# Nanobody mutations at a mixed charged and nonpolar site

The site on this target, a DUF4258 domain-containing protein, posed a problem of mixed chemistry. Its strands exposed aliphatic, aromatic and polar side chains, flanked by a basic helix and an acidic loop. A binder covering such a surface has to fit the nonpolar parts while compensating polar groups for the water they lose.

Target sequence: MQEVSYNPVHCIRQTEEPEILVNFILSHHAEEKIIQRQISLKILQDILNNPEQILEEDGLKVYQGTFVAINNKTYLLRIYINDLVEPQKIVTLYVTSKLRKYRQLSNES

Starting nanobody sequence: QLQLVESGGGLVQAGGSMRLSCAASRNIDYYFVGWHRQAPGKQRELVAKILSSFTYYADSVKGRFTISRDNTKNTVYLQMNSLKVEDTAVYYCAAKDIENRESYWGQGTQVTVSS

A model of the two together, with the target as the first chain:
């Protein structure tokens, strides 16, 4: 396979992962948070494939995007990624309803 | 409010080893936790920091210092090996909440490396 350029959207590895989707591994901590917070793996995969923003914080990349939960409320999923290792590693993640706060903060160093 | 308590400092001969501990008053899963140090007359500098599996080290300590965490005890450690006189400083534990960006600091612990 010859993949010399990167789509900024990468997928987490799971069963039946296409080649562009096999770029991330979960840390044990991230796996625990997915289970504990009942985060949809589908939503995680969708946002990794097509993030609304990719930010940099404290040496990590932050993939983020919104989704609508069962309660019809919009939330932001923020995914911290160490892209200095191969495959890239999902370090941690969390969900927040404070959408404007994080989009505004993307313009700060 | 998050409280941080450092321990493990003291006097050690050059070439020796020492482990610092930083005990947090509550869960630190969503905090960058790190060690900073300040030598007399110098500015405080970042030594190492950790978030989950991600670690960072200042060039001056790479290969000699190791940061680690024990989530069951809400504690972060700094293992310092091959200590040099230049490592003499007050070492501070600091935690930065990745969600709200607030920072919290411990009171510091003295590390003195004698030749």
């Amino acid at each position: 396979m010859q993949e010399v350029s990167y789509n900024p959207v990468h997928c987490i590895r799971q069963t039946e992962e296409p080649e562009i989707l096999v770029n991330f591994i979960l840390s044990h901590h991230a796996e625990e948070k997915i289970i504990q917070r009942q985060i949809s793996l589908k939503i995680l995969q969708d946002i990794l494939n097509n993030p609304e923003q990719i930010l940099e914080e404290d040496g990590l990349k932050v993939y983020q995007g919104t989704f609508v939960a069962i309660n019809n409320k919009t939330y932001l999923l923020r995914i911290y990624i160490n892209d200095l290792v191969e495959p890239q590693k999902i370090v941690t993640l969390y969900v927040t309803s404070k959408l404007r706060k994080y989009r505004q903060l993307s313009n700060e160093s | 409010q998050l409280q941080l308590v450092e321990s493990g400092g003291g006097l050690v001969q050059a070439g020796g080893s020492m482990r610092l501990s930083c005990a947090a008053s509550r869960n630190i899963d969503y905090y960058f936790v790190g060690w900073h140090r300040q030598a007399p007359g110098k500015q405080r500098e970042l030594v190492a920091k950790i978030l989950s599996s991600f670690t960072y080290y200042a060039d001056s300590v790479k290969g000699r210092f190791t940061i680690s965490r024990d989530n069951t005890k809400n504690t972060v450690y700094l293992q310092m090996n091959s200590l040099k006189v230049e490592d003499t400083a007050v070492y501070y534990c600091a935690a930065k909440d990745i969600e709200n960006r607030e920072s919290y600091w411990g009171q510091g612990t003295q590390v003195t490396v004698s030749s």

All structures and binding changes were computed by a structure prediction model, not measured. Numbering is sequential along each chain and follows no antibody scheme. Each round mutated the parent, meaning the best nanobody so far, and was compared with it.

## Round 1: F54Y

F54Y, in CDR2, was predicted to improve binding and was kept. The ring still lay against the target's Leu60, Asn82 and Val91 but left Gly59. The added hydroxyl showed no hydrogen bond, so the contacts did not explain the gain.

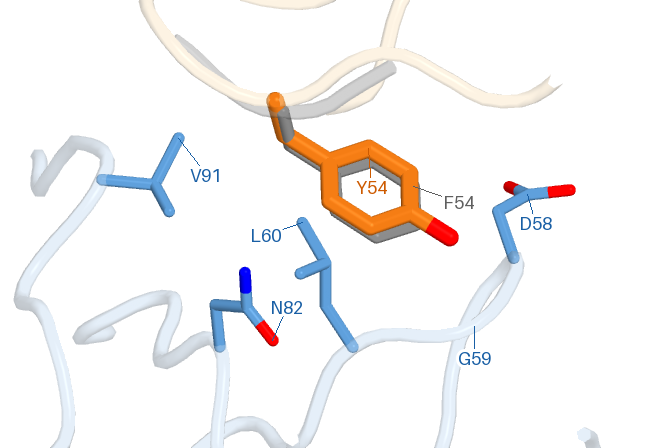
F54Y, with the old side chain gray, the new one orange, and target residues including Leu60, Asn82 and Val91 blue. Dashes in these pictures mark polar contacts in a single prediction; the description keeps to bonds found in a majority of the models.

## Round 2: Y30Q

With Y30Q in CDR1, computed binding went up, and this variant became the parent. Glutamine gave up tyrosine's contact with the target's Tyr94 but still touched Lys33 and bonded to the Leu93 backbone. Its amide can both donate and accept hydrogen bonds, and new ones to target His29 and Thr92 probably accounted for the gain.

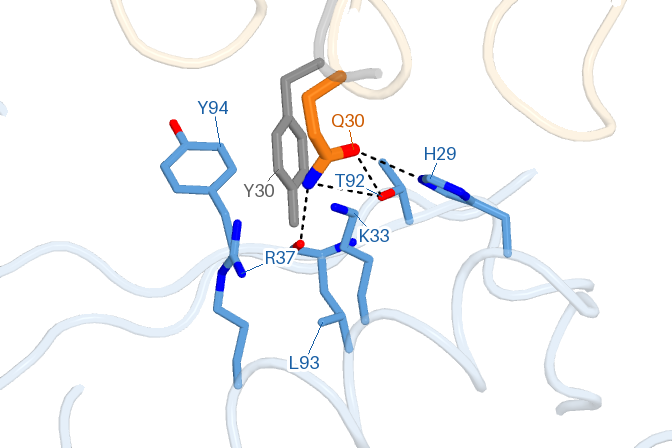
Y30Q among target His29, Lys33, Thr92, Leu93 and Tyr94.

## Round 3: Y54F+E99R

Y54F+E99R was predicted to impair binding severely and was dropped. Phe54 regained target Gly59, undoing round 1. In CDR3, Arg99 stayed against target Tyr94, while its backbone hydrogen bond moved from Lys101 to Tyr102. Reversing a charge near the basic helix may have added to the cost.

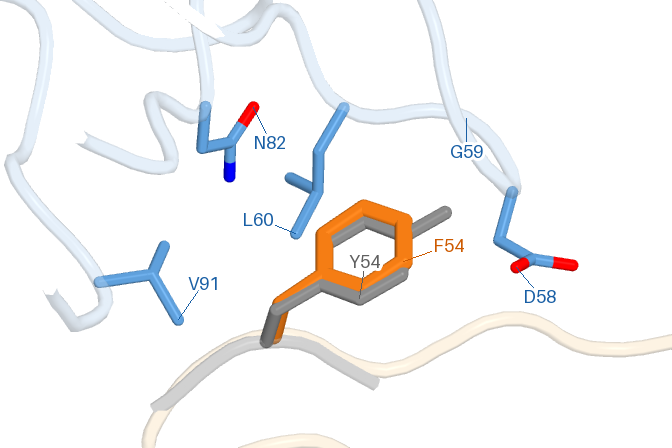
Y54F beside target Gly59, Leu60, Asn82 and Val91.

## Round 4: S53D

S53D, in CDR2, left computed binding essentially unchanged, and the parent stayed. Serine had only grazed the target's Ser27, Lys89 and Val91, whereas aspartate formed a salt bridge with Lys89. The cost of stripping water from both charges may have offset their attraction.

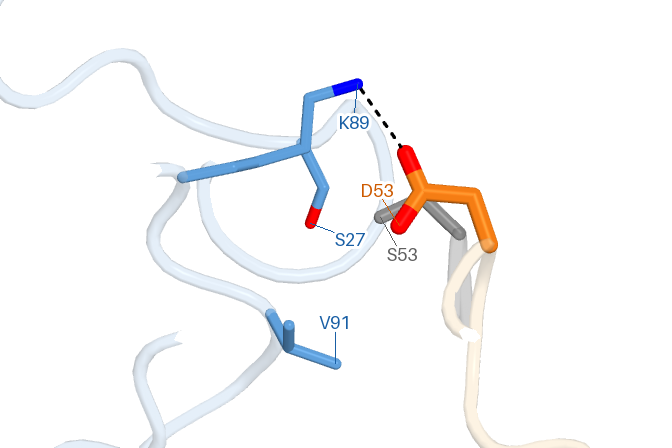
S53D near target Ser27, Lys89 and Val91.

## Round 5: S52M+Y54D

Computed binding went down sharply with S52M+Y54D, which was discarded. Met52 lost serine's hydrogen bond to the target's Val91 backbone. Asp54 traded the ring's packing for polar links to target Asn82 and Lys89. Either loss could have been responsible.

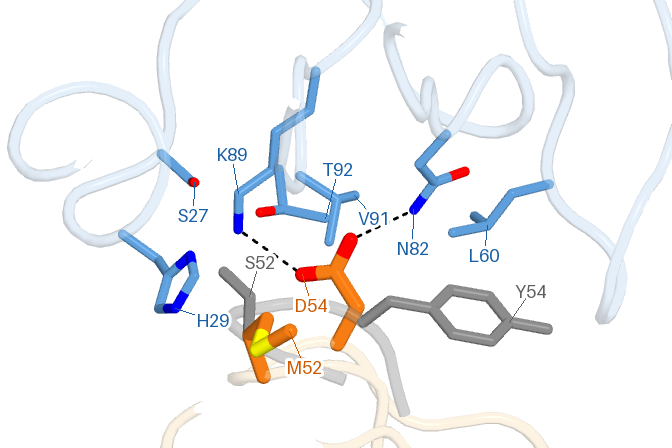
S52M+Y54D with target His29, Leu60, Asn82, Lys89 and Val91.

## Round 6: E99Y

E99Y was predicted to diminish binding greatly and was not kept. Like arginine, tyrosine preserved contact with target Tyr94 and switched the backbone bond from Lys101 to Tyr102. The binder's Gln30 also stopped resting against target Thr92. These small changes hardly explained the drop, suggesting that the negative charge itself mattered.

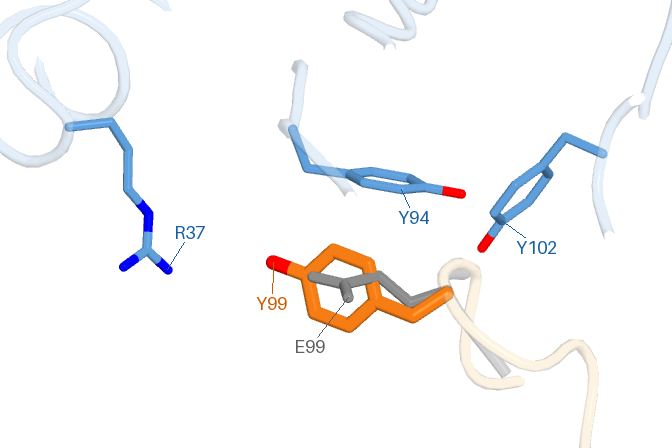
E99Y near target Arg37, Tyr94 and Tyr102.

## Round 7: S53D+R101G

S53D+R101G was predicted to boost binding, and both mutations were carried forward. Asp53 again paired with target Lys89. In CDR3, Arg101 had bridged to target Glu57 but sat near the like-charged Arg78; glycine made no lasting contact. The binder's Glu99 lost its backbone bond to target Lys101 and gained a salt bridge with Arg37.

Since S53D alone had been neutral, R101G probably helped, by itself or together with Asp53, perhaps by relieving repulsion.

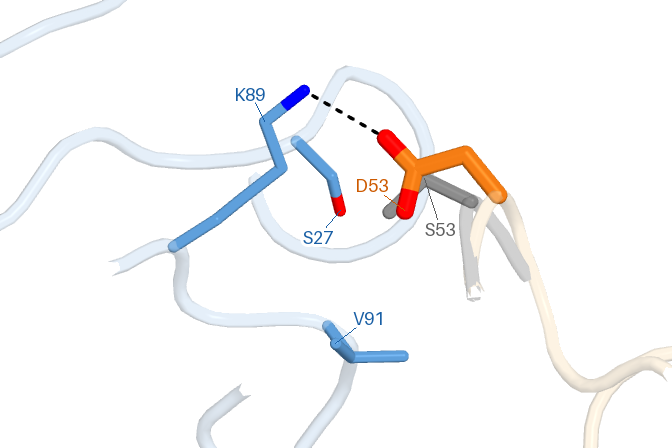
S53D with target Ser27, Lys89 and Val91.

## Round 8: S52N+Y54F

With S52N+Y54F, computed binding went down, so the parent stood. Asn52 kept the bond to the target's Val91 backbone and added one to His29, but no longer nestled against Val91. Phe54 touched target Gly59 again. Phenylalanine had already trailed tyrosine there, so asparagine's own effect was unclear.

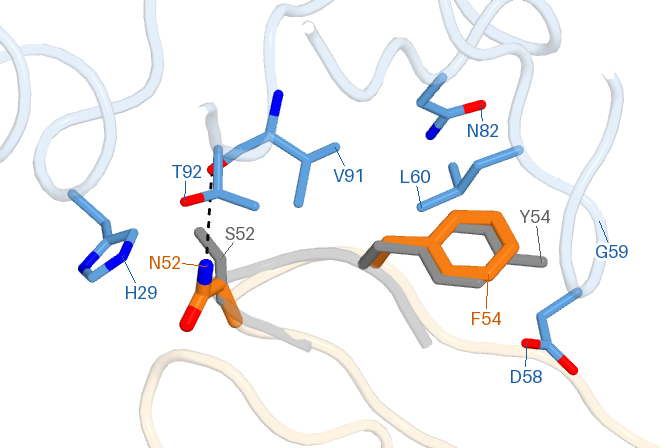
S52N+Y54F among target His29, Gly59, Leu60, Asn82 and Val91.

## Round 9: S52D

S52D was predicted to impair binding heavily and was rejected. Aspartate reached target Lys89 but lost the Val91 backbone bond and the His29 contact. The binder's Gln30 also lost its hydrogen bonds to target His29 and Thr92. A new salt bridge apparently could not replace that network.

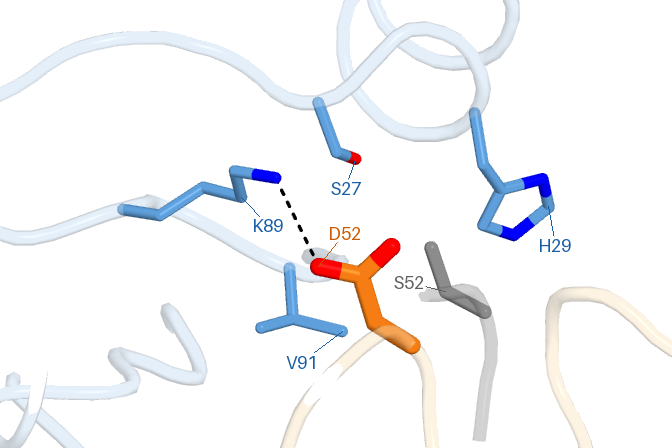
S52D beside target His29, Lys89 and Val91.

## Round 10: Q30Y

The reversion Q30Y was predicted to diminish binding, and glutamine stayed. Tyrosine recovered contact with target Tyr94 but forfeited the hydrogen bonds to His29 and Thr92. As in round 2, polar bonding seemed worth more here than aromatic bulk.

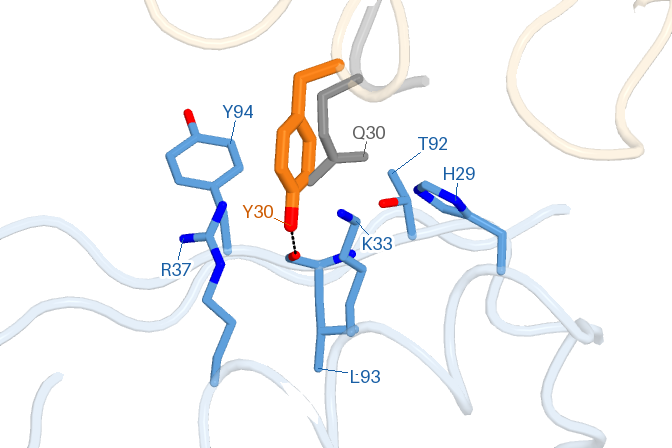
Q30Y with target His29, Lys33, Thr92, Leu93 and Tyr94.

## Round 11: K49L

K49L, in CDR2, sent computed binding far down and was dropped. Lysine had held target Asp58 through a salt bridge and a hydrogen bond to its backbone. Leucine merely touched it, and the nanobody shifted, suggesting that the charge pair helped anchor its position.

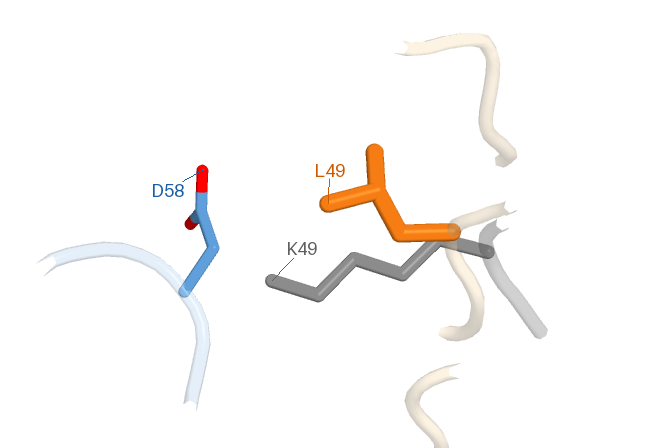
K49L next to target Asp58.

## Round 12: F32W+E99L

F32W+E99L was predicted to impair binding greatly and was set aside. In CDR1, Trp32 met target Asp58 and Leu60 as phenylalanine had. Leu99 kept target Tyr94 but lost the Arg37 salt bridge, and the binder's Gln30 lost its bond to target Leu93. The missing acid may have sufficed, leaving tryptophan's effect unknown.

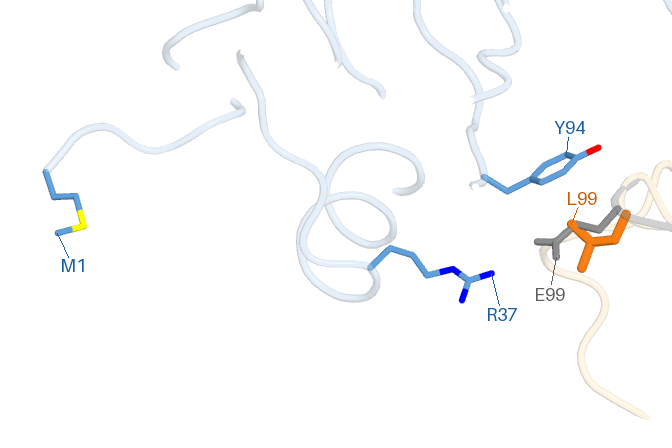
E99L near target Arg37 and Tyr94.

## Round 13: E99P

Computed binding went down steeply with E99P, so glutamate remained. Proline touched target Tyr94 and made backbone bonds to Lys101 and Tyr102, but could not pair with Arg37. Its rigidity may have hurt too, though loss of the negative charge was common to every replacement here.

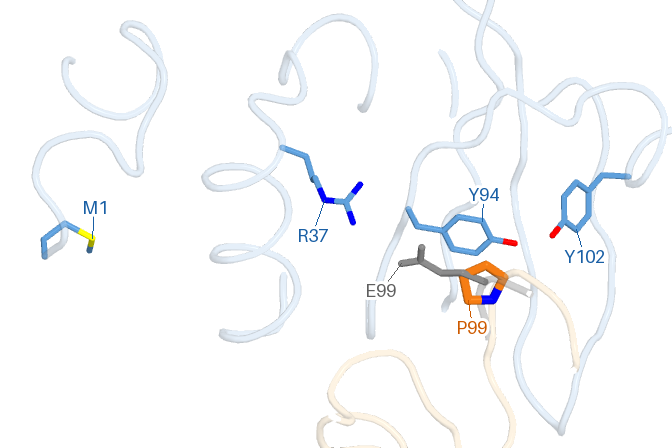
E99P with target Arg37, Tyr94 and Tyr102.

## Round 14: K49R+Y54D

K49R+Y54D was predicted to diminish binding sharply and was discarded. Arg49 still bonded to the target's Asp58 backbone but, despite its charge, lost the salt bridge. Asp54 left target Leu60 and formed polar links to Asn82 and Lys89. The nanobody moved on the site, and neither mutation could be blamed alone.

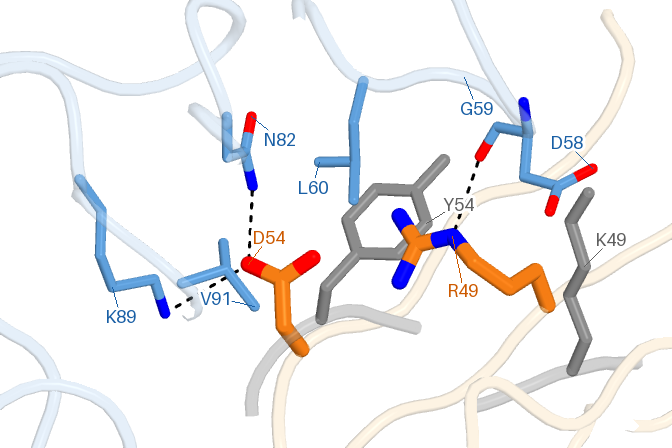
K49R+Y54D among target Asp58, Leu60, Asn82 and Lys89.

## Round 15: K96V

With K96V in CDR3, computed binding went far down, and lysine was retained. Short, uncharged valine lost the salt bridge to target Asp58 and found no stable partner. That aspartate appeared to need both of the binder's nearby lysines, Lys49 and Lys96.

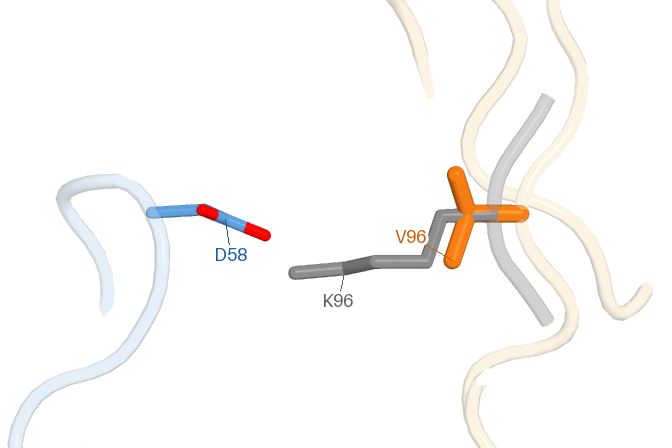
K96V near target Asp58.

## Round 16: Q30E

Q30E was predicted to impair binding severely and was rejected. Glutamate formed salt bridges with target Lys33 and Arg37 but lost the hydrogen bonds to His29, Thr92 and Leu93. The binder's Asp29 and Glu99 lost their own bridges to those basic residues, so the new acid probably competed for partners already engaged.

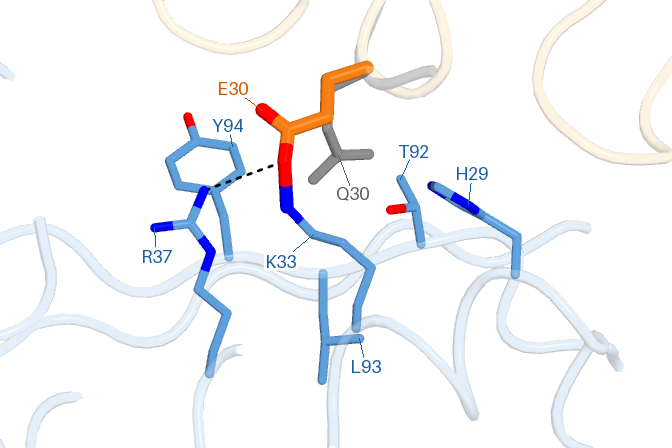
Q30E among target His29, Lys33, Arg37, Thr92 and Leu93.

## Round 17: I98P

I98P, in CDR3, drove computed binding down steeply and was not kept. Proline preserved isoleucine's contacts with target Tyr80 and Tyr94 and added Thr92. However, the nanobody settled differently, and its Asp29 lost target His29 and Lys33. Proline's constrained backbone may have reshaped the loop at the expense of CDR1.

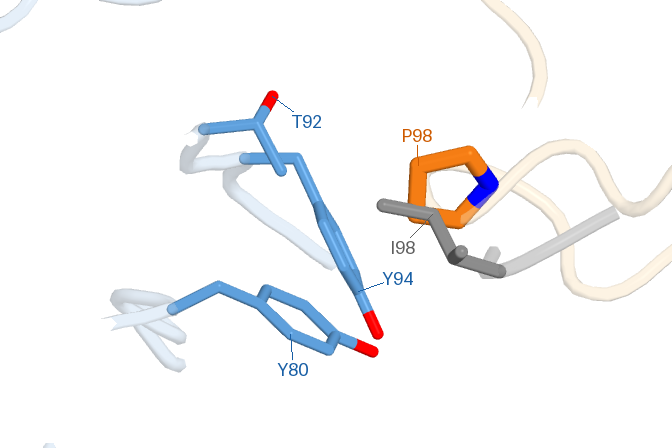
I98P beside target Tyr80, Thr92 and Tyr94.

## Round 18: L51K

L51K, in CDR2, was predicted to diminish binding greatly and was dropped. Leucine had covered target Val91 and Thr92; lysine left Val91 and bonded to His29. The nanobody shifted, again pulling its Asp29 off the helix. A charge probably suited this largely nonpolar spot poorly.

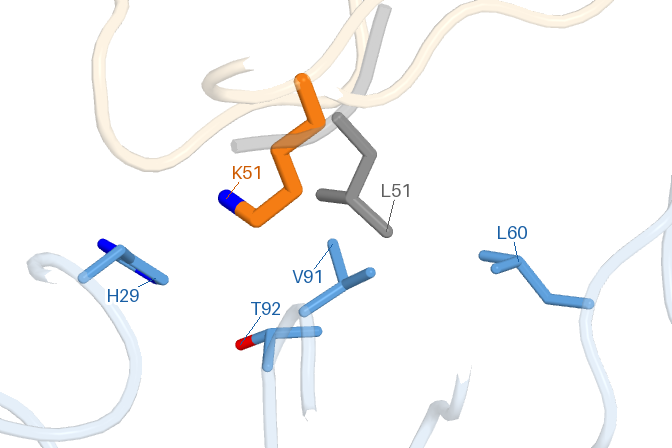
L51K with target His29, Val91 and Thr92.

## The resulting design: Y30Q+S53D+F54Y+R101G

The best design overall came from round 7. Its computed binding was far above that of the start, and its interface was predicted with confidence.

Final sequence: QLQLVESGGGLVQAGGSMRLSCAASRNIDQYFVGWHRQAPGKQRELVAKILSDYTYYADSVKGRFTISRDNTKNTVYLQMNSLKVEDTAVYYCAAKDIENGESYWGQGTQVTVSS

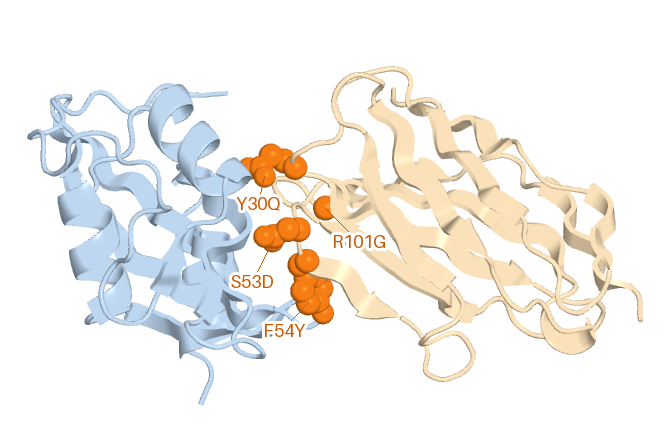
The final complex, with the target pale blue, the binder pale orange and side chains that differ from the start as orange spheres.

## What this target wants from a binder

The predictions favored charges matched to each flank: binder Lys49 and Lys96 at target Asp58, and binder Asp29 and Glu99 at target Lys33 and Arg37, respectively. Over the strands, the favored design placed nonpolar or aromatic side chains: Phe32 and Tyr54 on target Leu60, Leu51 on target Val91, and Ile98 on target Tyr80 and Tyr94. Neutral hydrogen bonders fared best at binder positions 30 and 52, where glutamine and serine reached the target's backbone. Binder Gly101, in place of an arginine near target Arg78, was favored alongside Asp53.

The predictions disfavored replacing either lysine or Glu99, and putting an acid at 30 or 52, lysine at 51 or proline at 98. Aspartate at 54 fared poorly too, though it was only tried in pairs. New salt bridges did not improve computed binding when they displaced existing hydrogen bonds or packing.